Binding an acidic, partly hydrophobic face of a Cellvibrionaceae dehydrogenase

The site on this Cellvibrionaceae dehydrogenase posed a mixed chemical problem. Its helices and loops presented aromatic and aliphatic side chains among many carboxylates, so a binder had to cover greasy surface without stranding charged groups away from water or a partner. The starting point was a helical minibinder of 80 residues.

Target sequence: MSTSYFQFHQTLLQNLYQFTDQTLDASHRTEEDQELMAQLKLLCDSEVIDEDFIATGQRALCKIVAAYPHIAPQTPRDLFWLFGGDCLHYMPDEEIAKYQSLDELRFDAEQNNTDFDYEGERGKAFGLH

Starting binder: MSEEEREERERRERSEVYEELLEEIYEAFEEAESDEELEAIEEALKILIAAAKSHGDRKFYKKFRHALYFVRRERKERAQ

All structures and outcomes here were predictions, with no binding measurements behind them. A script chose swaps in the binder, and each design was built on and compared with the baseline, the best design up to that point. Swapped residues below belong to the binder, and the partners they touched belong to the target.

The first design carried Y69→F, at a tyrosine on the third helix that rested against target I49. It came out far behind in the prediction. The binder could no longer be placed reliably, a result that the I49 contact did not explain.

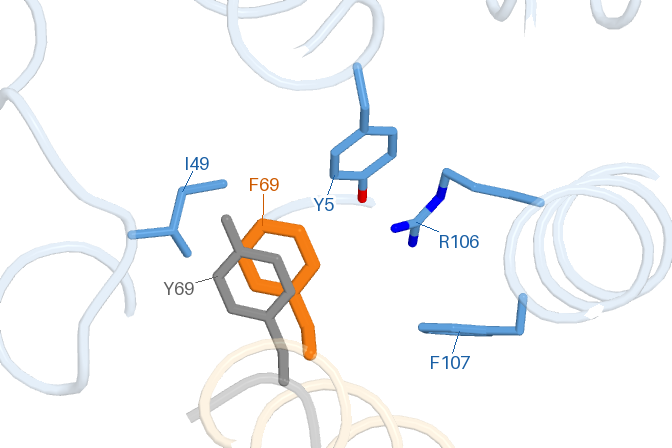
Y69→F near target Y5, I49, R106 and F107, with the old side chain gray, the new one orange and target residues blue. Dashes in these pictures mark polar contacts in a single prediction; the text counts only contacts that most of the models share.

R58→H replaced a third-helix arginine that formed a salt bridge with target D93 and lay against I96. This design outperformed the start in silico and became the baseline. Histidine hydrogen-bonded to D93 and kept the I96 contact. Binder Y61 gained a hydrogen bond to the Q100 backbone and binder F70 reached I54, while binder R65 lost its salt bridge with E104. The shorter side chain may have let the helix settle while still holding D93.

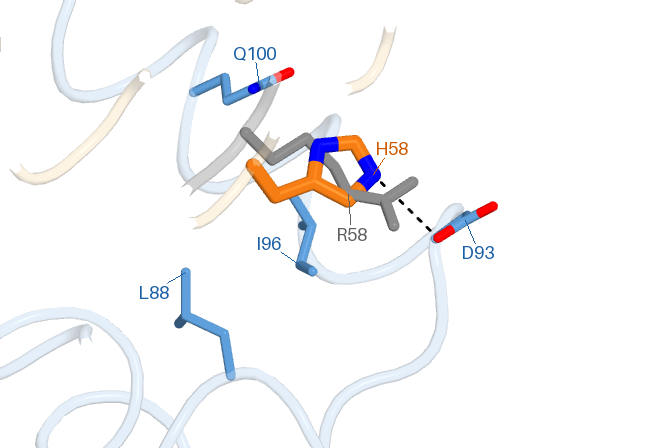
R58→H beside target L88, D93, I96 and Q100.

E19→R + H58→Y + K62→R changed a first-helix residue with no lasting contact, the new histidine, and a third-helix lysine that lay against target W81 and L82 while pairing with D103. The combination underperformed in silico. Tyrosine touched L88 and I96 but gave up the D93 bond. Arginine at 62 kept the salt bridge and hydrogen-bonded to Y5 and the W81 and L82 backbones, yet sat near positively charged R106. The lost bond or charge repulsion could have outweighed those gains.

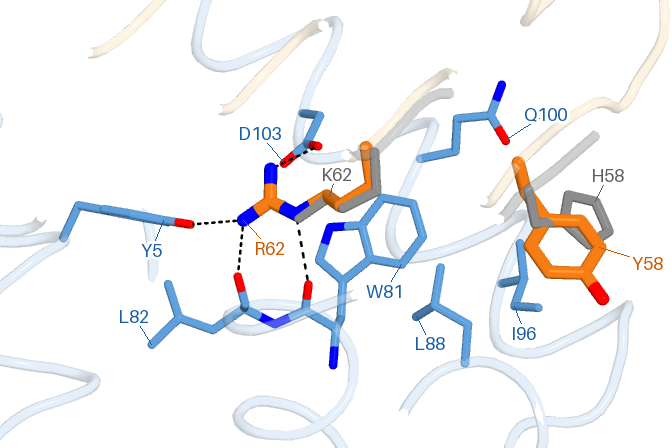
K62→R and H58→Y among target Y5, W81, L82, L88, I96, Q100 and D103.

In E42→L + K62→A + R72→E, the same lysine changed along with second-helix E42, which grazed target F107 and Q111, and third-helix R72, which leaned on F107. The prediction put this design far behind. The binder shifted, with A62 only brushing L88, E72 skimming F107 and Q111, and L42 making no lasting contact. Binder H58 and Y61 lost their hydrogen bonds. Removing the lysine's anchorage was a plausible cause, though it was not isolated.

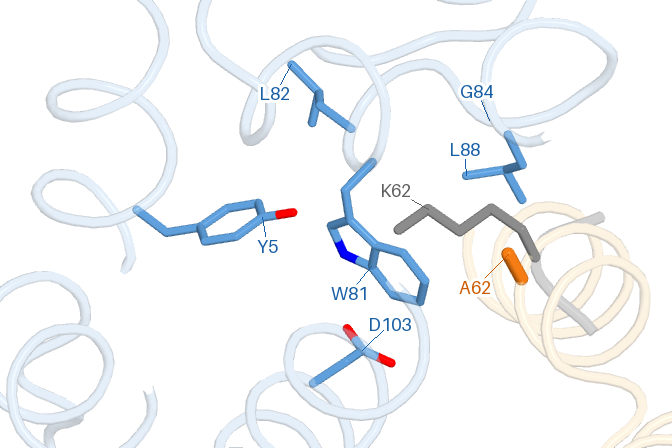
K62→A with target Y5, W81, L82, G84, L88 and D103.

E10→L + K59→V + R65→L combined a first-helix position outside the interface with two on the third helix. K59 had touched target G85 and paired with D86, and R65 had lain against D103 and E104. This design came out behind in the prediction. Valine only grazed G85 and L88, while L65 met D103 and F107. The bonds from binder H58 to D93 and binder Y61 to the Q100 backbone disappeared, suggesting that the swaps together disturbed their neighbors.

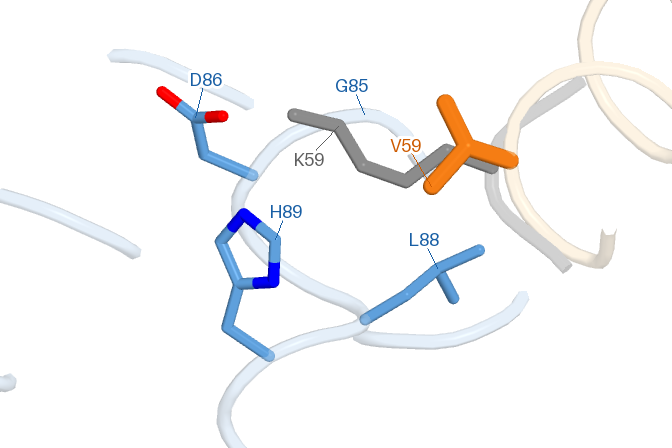
K59→V beside target G85, D86, L88 and H89.

Next came K53→L + R65→K + R72→Q. Second-helix K53 had formed a salt bridge with target E104, R65 had touched D103 and E104, and R72 had rested on F107. In silico, the design underperformed by a wide margin. Leucine contacted Q100 and E104, K65 took over the salt bridge, and glutamine scarcely reached F107. Binder H58 and Y61 again lost their bonds to D93 and Q100, and binder F70 left I54. Those indirect losses may have mattered, but no single swap could be blamed.

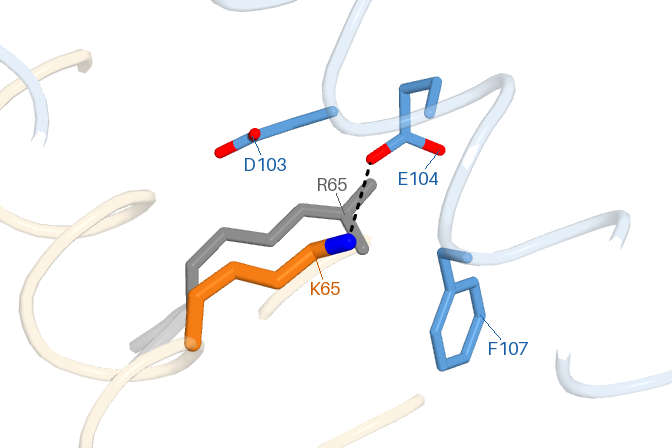
R65→K near target D103, E104 and F107.

K62→F, made alone, put an aromatic ring where lysine had met target W81, L82 and D103. It underperformed heavily in silico, and no dependable binding position emerged. Despite the hydrophobic neighbors, the ring apparently could not stand in for a flexible chain with a charged tip to offer D103.

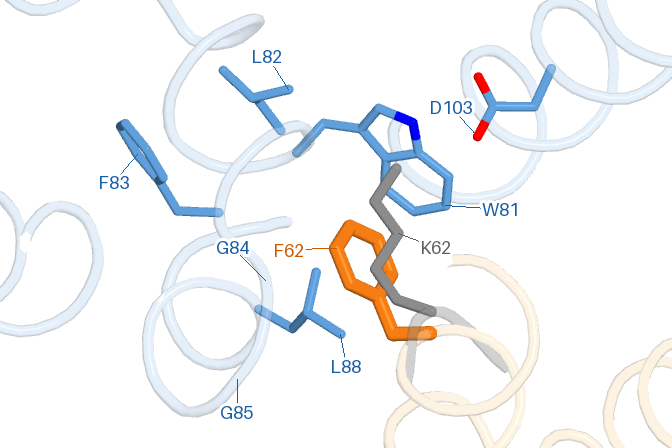
K62→F with target W81, L82, F83, G84, G85, L88 and D103.

Y26→N + Y61→H + R73→K altered a first-helix tyrosine that brushed target E51 and two third-helix residues. Y61 had lain against W81 and Q100, hydrogen-bonding to the Q100 backbone and E104, while R73 had bonded to the I49 backbone. The result fell far behind in the prediction. Histidine retained the packing without the hydrogen bonds, lysine merely grazed V48, and asparagine had no lasting partner. Losing polar contacts in separate parts of the site at once probably contributed.

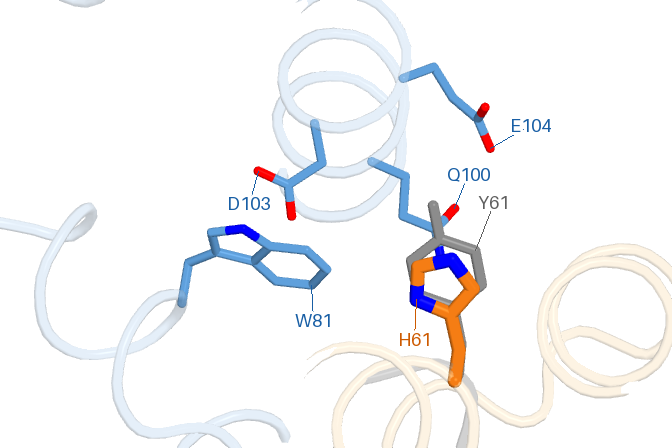
Y61→H beside target W81, Q100, D103 and E104.

Y18→F + R65→M + Y69→E changed a first-helix tyrosine outside the interface, the arginine against target D103 and E104, and the tyrosine on I49. This design came out ahead in the prediction, and all three swaps joined H58 in the baseline. Methionine lay against D103 and F107, while glutamate formed a salt bridge with R106 and also touched F107. Binder K46 and R72 gained hydrogen bonds to Q111, and R72 another to the F107 backbone. Better charge pairing and coverage around F107 were likely reasons, though the credit could not be divided.

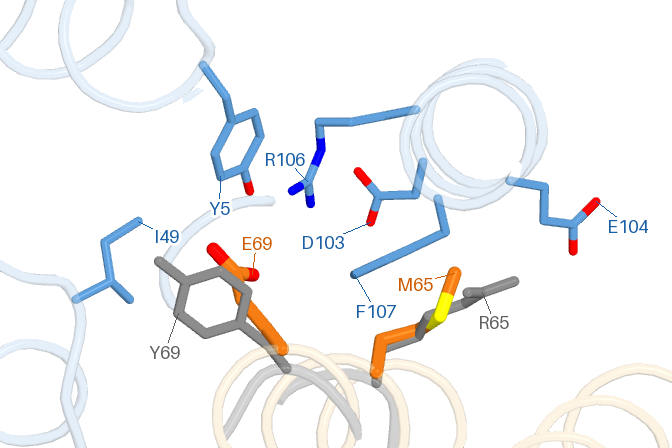
R65→M and Y69→E among target Y5, I49, D103, E104, R106 and F107.

R12→E + I41→V + K59→V involved noncontacting positions on the first and second helices and the lysine at target G85 and D86. The prediction was about level with the baseline. Valine kept G85 without the salt bridge, and binder K62 gained a hydrogen bond to Y5. The D86 pairing appeared dispensable here.

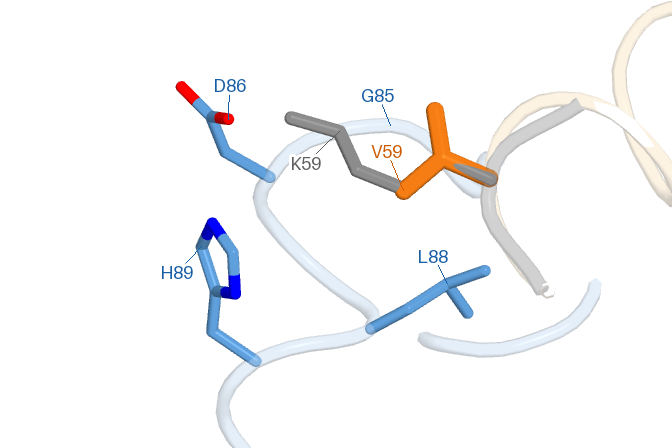
K59→V near target G85, D86, L88 and H89.

R72→A shortened an arginine that now lay on target F107, bonded to its backbone and to Q111, and paired with E110. The design roughly tied in silico. Alanine kept only the F107 packing, binder M65 and E69 slipped off that ring, and binder K46 lost Q111. This network at the end of the site seemed to matter less than its many contacts suggested.

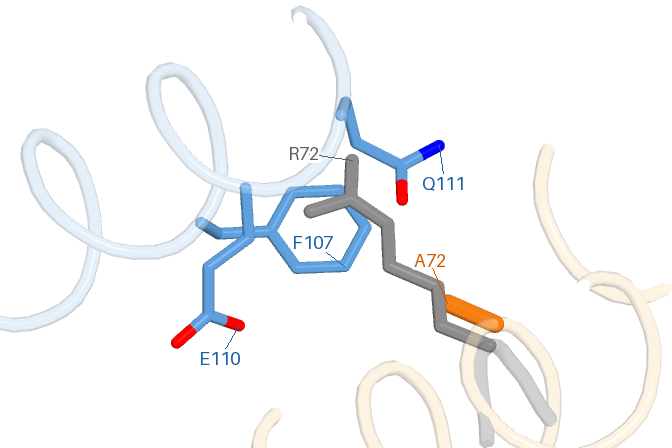
R72→A beside target F107, E110 and Q111.

E3→N changed a residue early in the first helix with no lasting partner. It made little difference in the prediction. Asparagine also stayed clear of the target, which probably explained the tie.

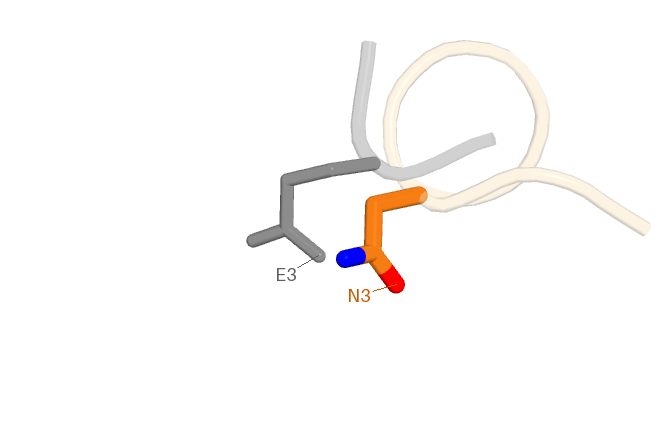
E3→N, with no target residue close enough to be drawn.

K62→M exchanged the lysine at target W81, L82 and D103 for an uncharged chain of similar size. It underperformed the baseline in silico. The binder docked differently, with methionine against F107. Together with the phenylalanine result, this suggested that the charge pairing with D103 helped set the binder's position.

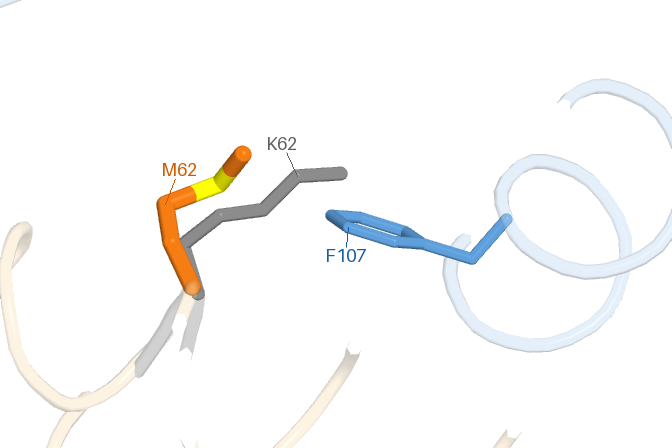
K62→M near target F107, with the old binder laid onto the new pose.

E4→L + S54→K + E74→K changed one residue on each helix, none in sustained contact with the target. The design finished about even in the prediction. The replacements found no partners either, so the interface was presumably undisturbed.

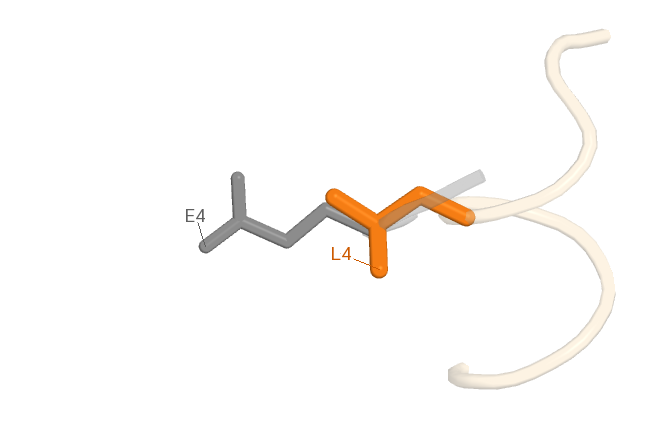
E4→L, with no target residue near enough to be shown.

K53→A + K59→I + Y61→N replaced the lysines paired with target E104 and D86 and the tyrosine spanning W81, Q100 and E104. In silico, it performed much like the baseline. Alanine lost contact, isoleucine rested on G85 and L88, and asparagine hydrogen-bonded to Q100. Binder H58 also bonded to Q100, and binder M65 reached W81. These gains may have offset the lost salt bridges and ring.

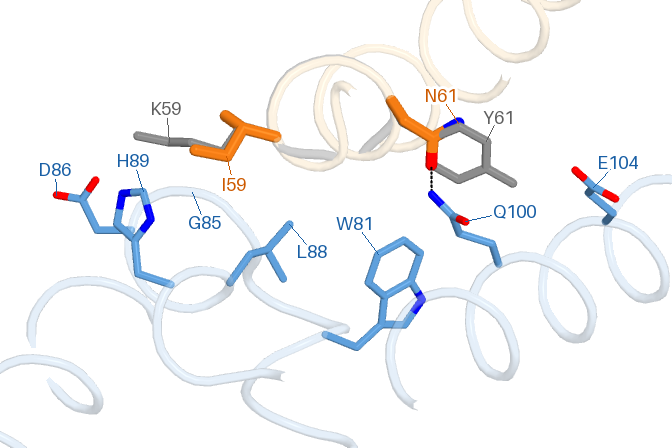
K59→I and Y61→N among target W81, G85, D86, L88, H89, Q100 and E104.

K59→V was then made alone, at the lysine touching target G85 and D86. The outcome was essentially unchanged. Valine stayed on G85 and binder K62 again reached Y5, supporting the inference that this baseline did not need the D86 salt bridge.

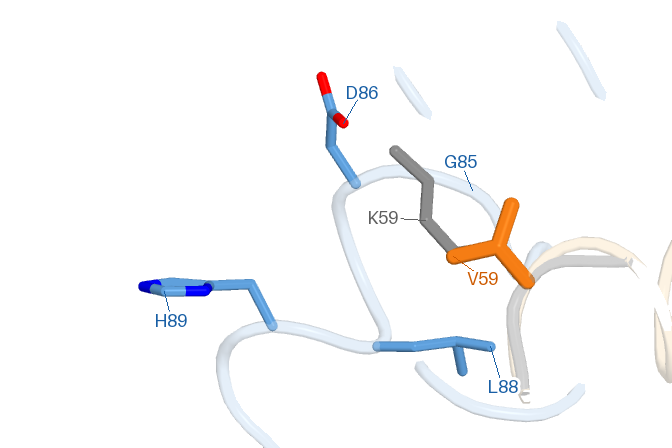
K59→V with target G85, D86, L88 and H89.

K63→S changed a third-helix lysine without a regular partner. The prediction placed it alongside the baseline. Serine made no lasting contact either, while binder K62 gained the Y5 bond and binder F70 left I54. Position 63 probably contributed little directly.

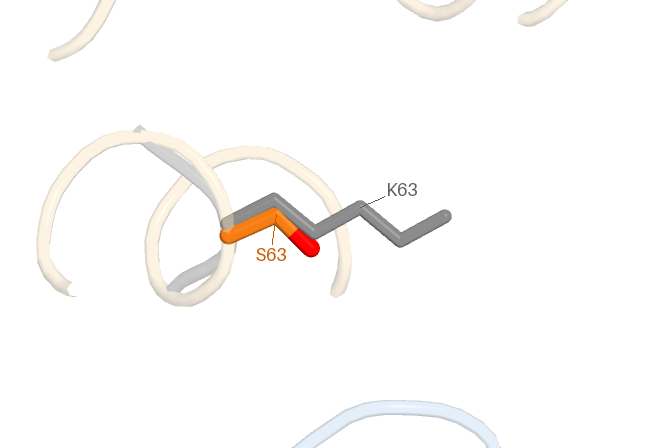
K63→S, with no target residue close enough to appear.

The best design overall carried Y18→F + R58→H + R65→M + Y69→E. It far outperformed the start in silico, with a confidently predicted interface.

Final binder: MSEEEREERERRERSEVFEELLEEIYEAFEEAESDEELEAIEEALKILIAAAKSHGDHKFYKKFMHALEFVRRERKERAQ

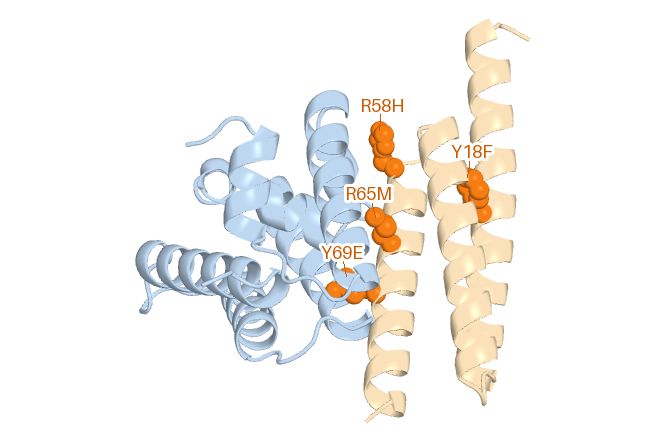
The whole final complex, with the target pale blue, the binder pale orange and side chains that differ from the start as orange spheres.

The predictions favored an interface carried by the binder's third helix. The clearest preference was lysine at 62, with its chain against target W81 and L82 and its charge at D103. Every design that replaced it fell behind. At 58, histidine bonding to D93 and resting on I96 was preferred over arginine. Methionine at 65, on F107, and glutamate at 69, paired with R106, were favored as part of a set. Binder H66, F70 and R73 covered the target from I49 to I54, though none was tested alone. At 61, tyrosine and asparagine both hydrogen-bonded to Q100 in designs that held up.

Once the final swaps were in place, the predictions tolerated losing the salt bridges from binder 53, 59 and 72, and the swaps then tried away from the interface brought no gain. They argued against uncharged residues at 62, phenylalanine at 69, and combinations that broke the bonds from binder 58 to target D93 and from binder 61 to target Q100.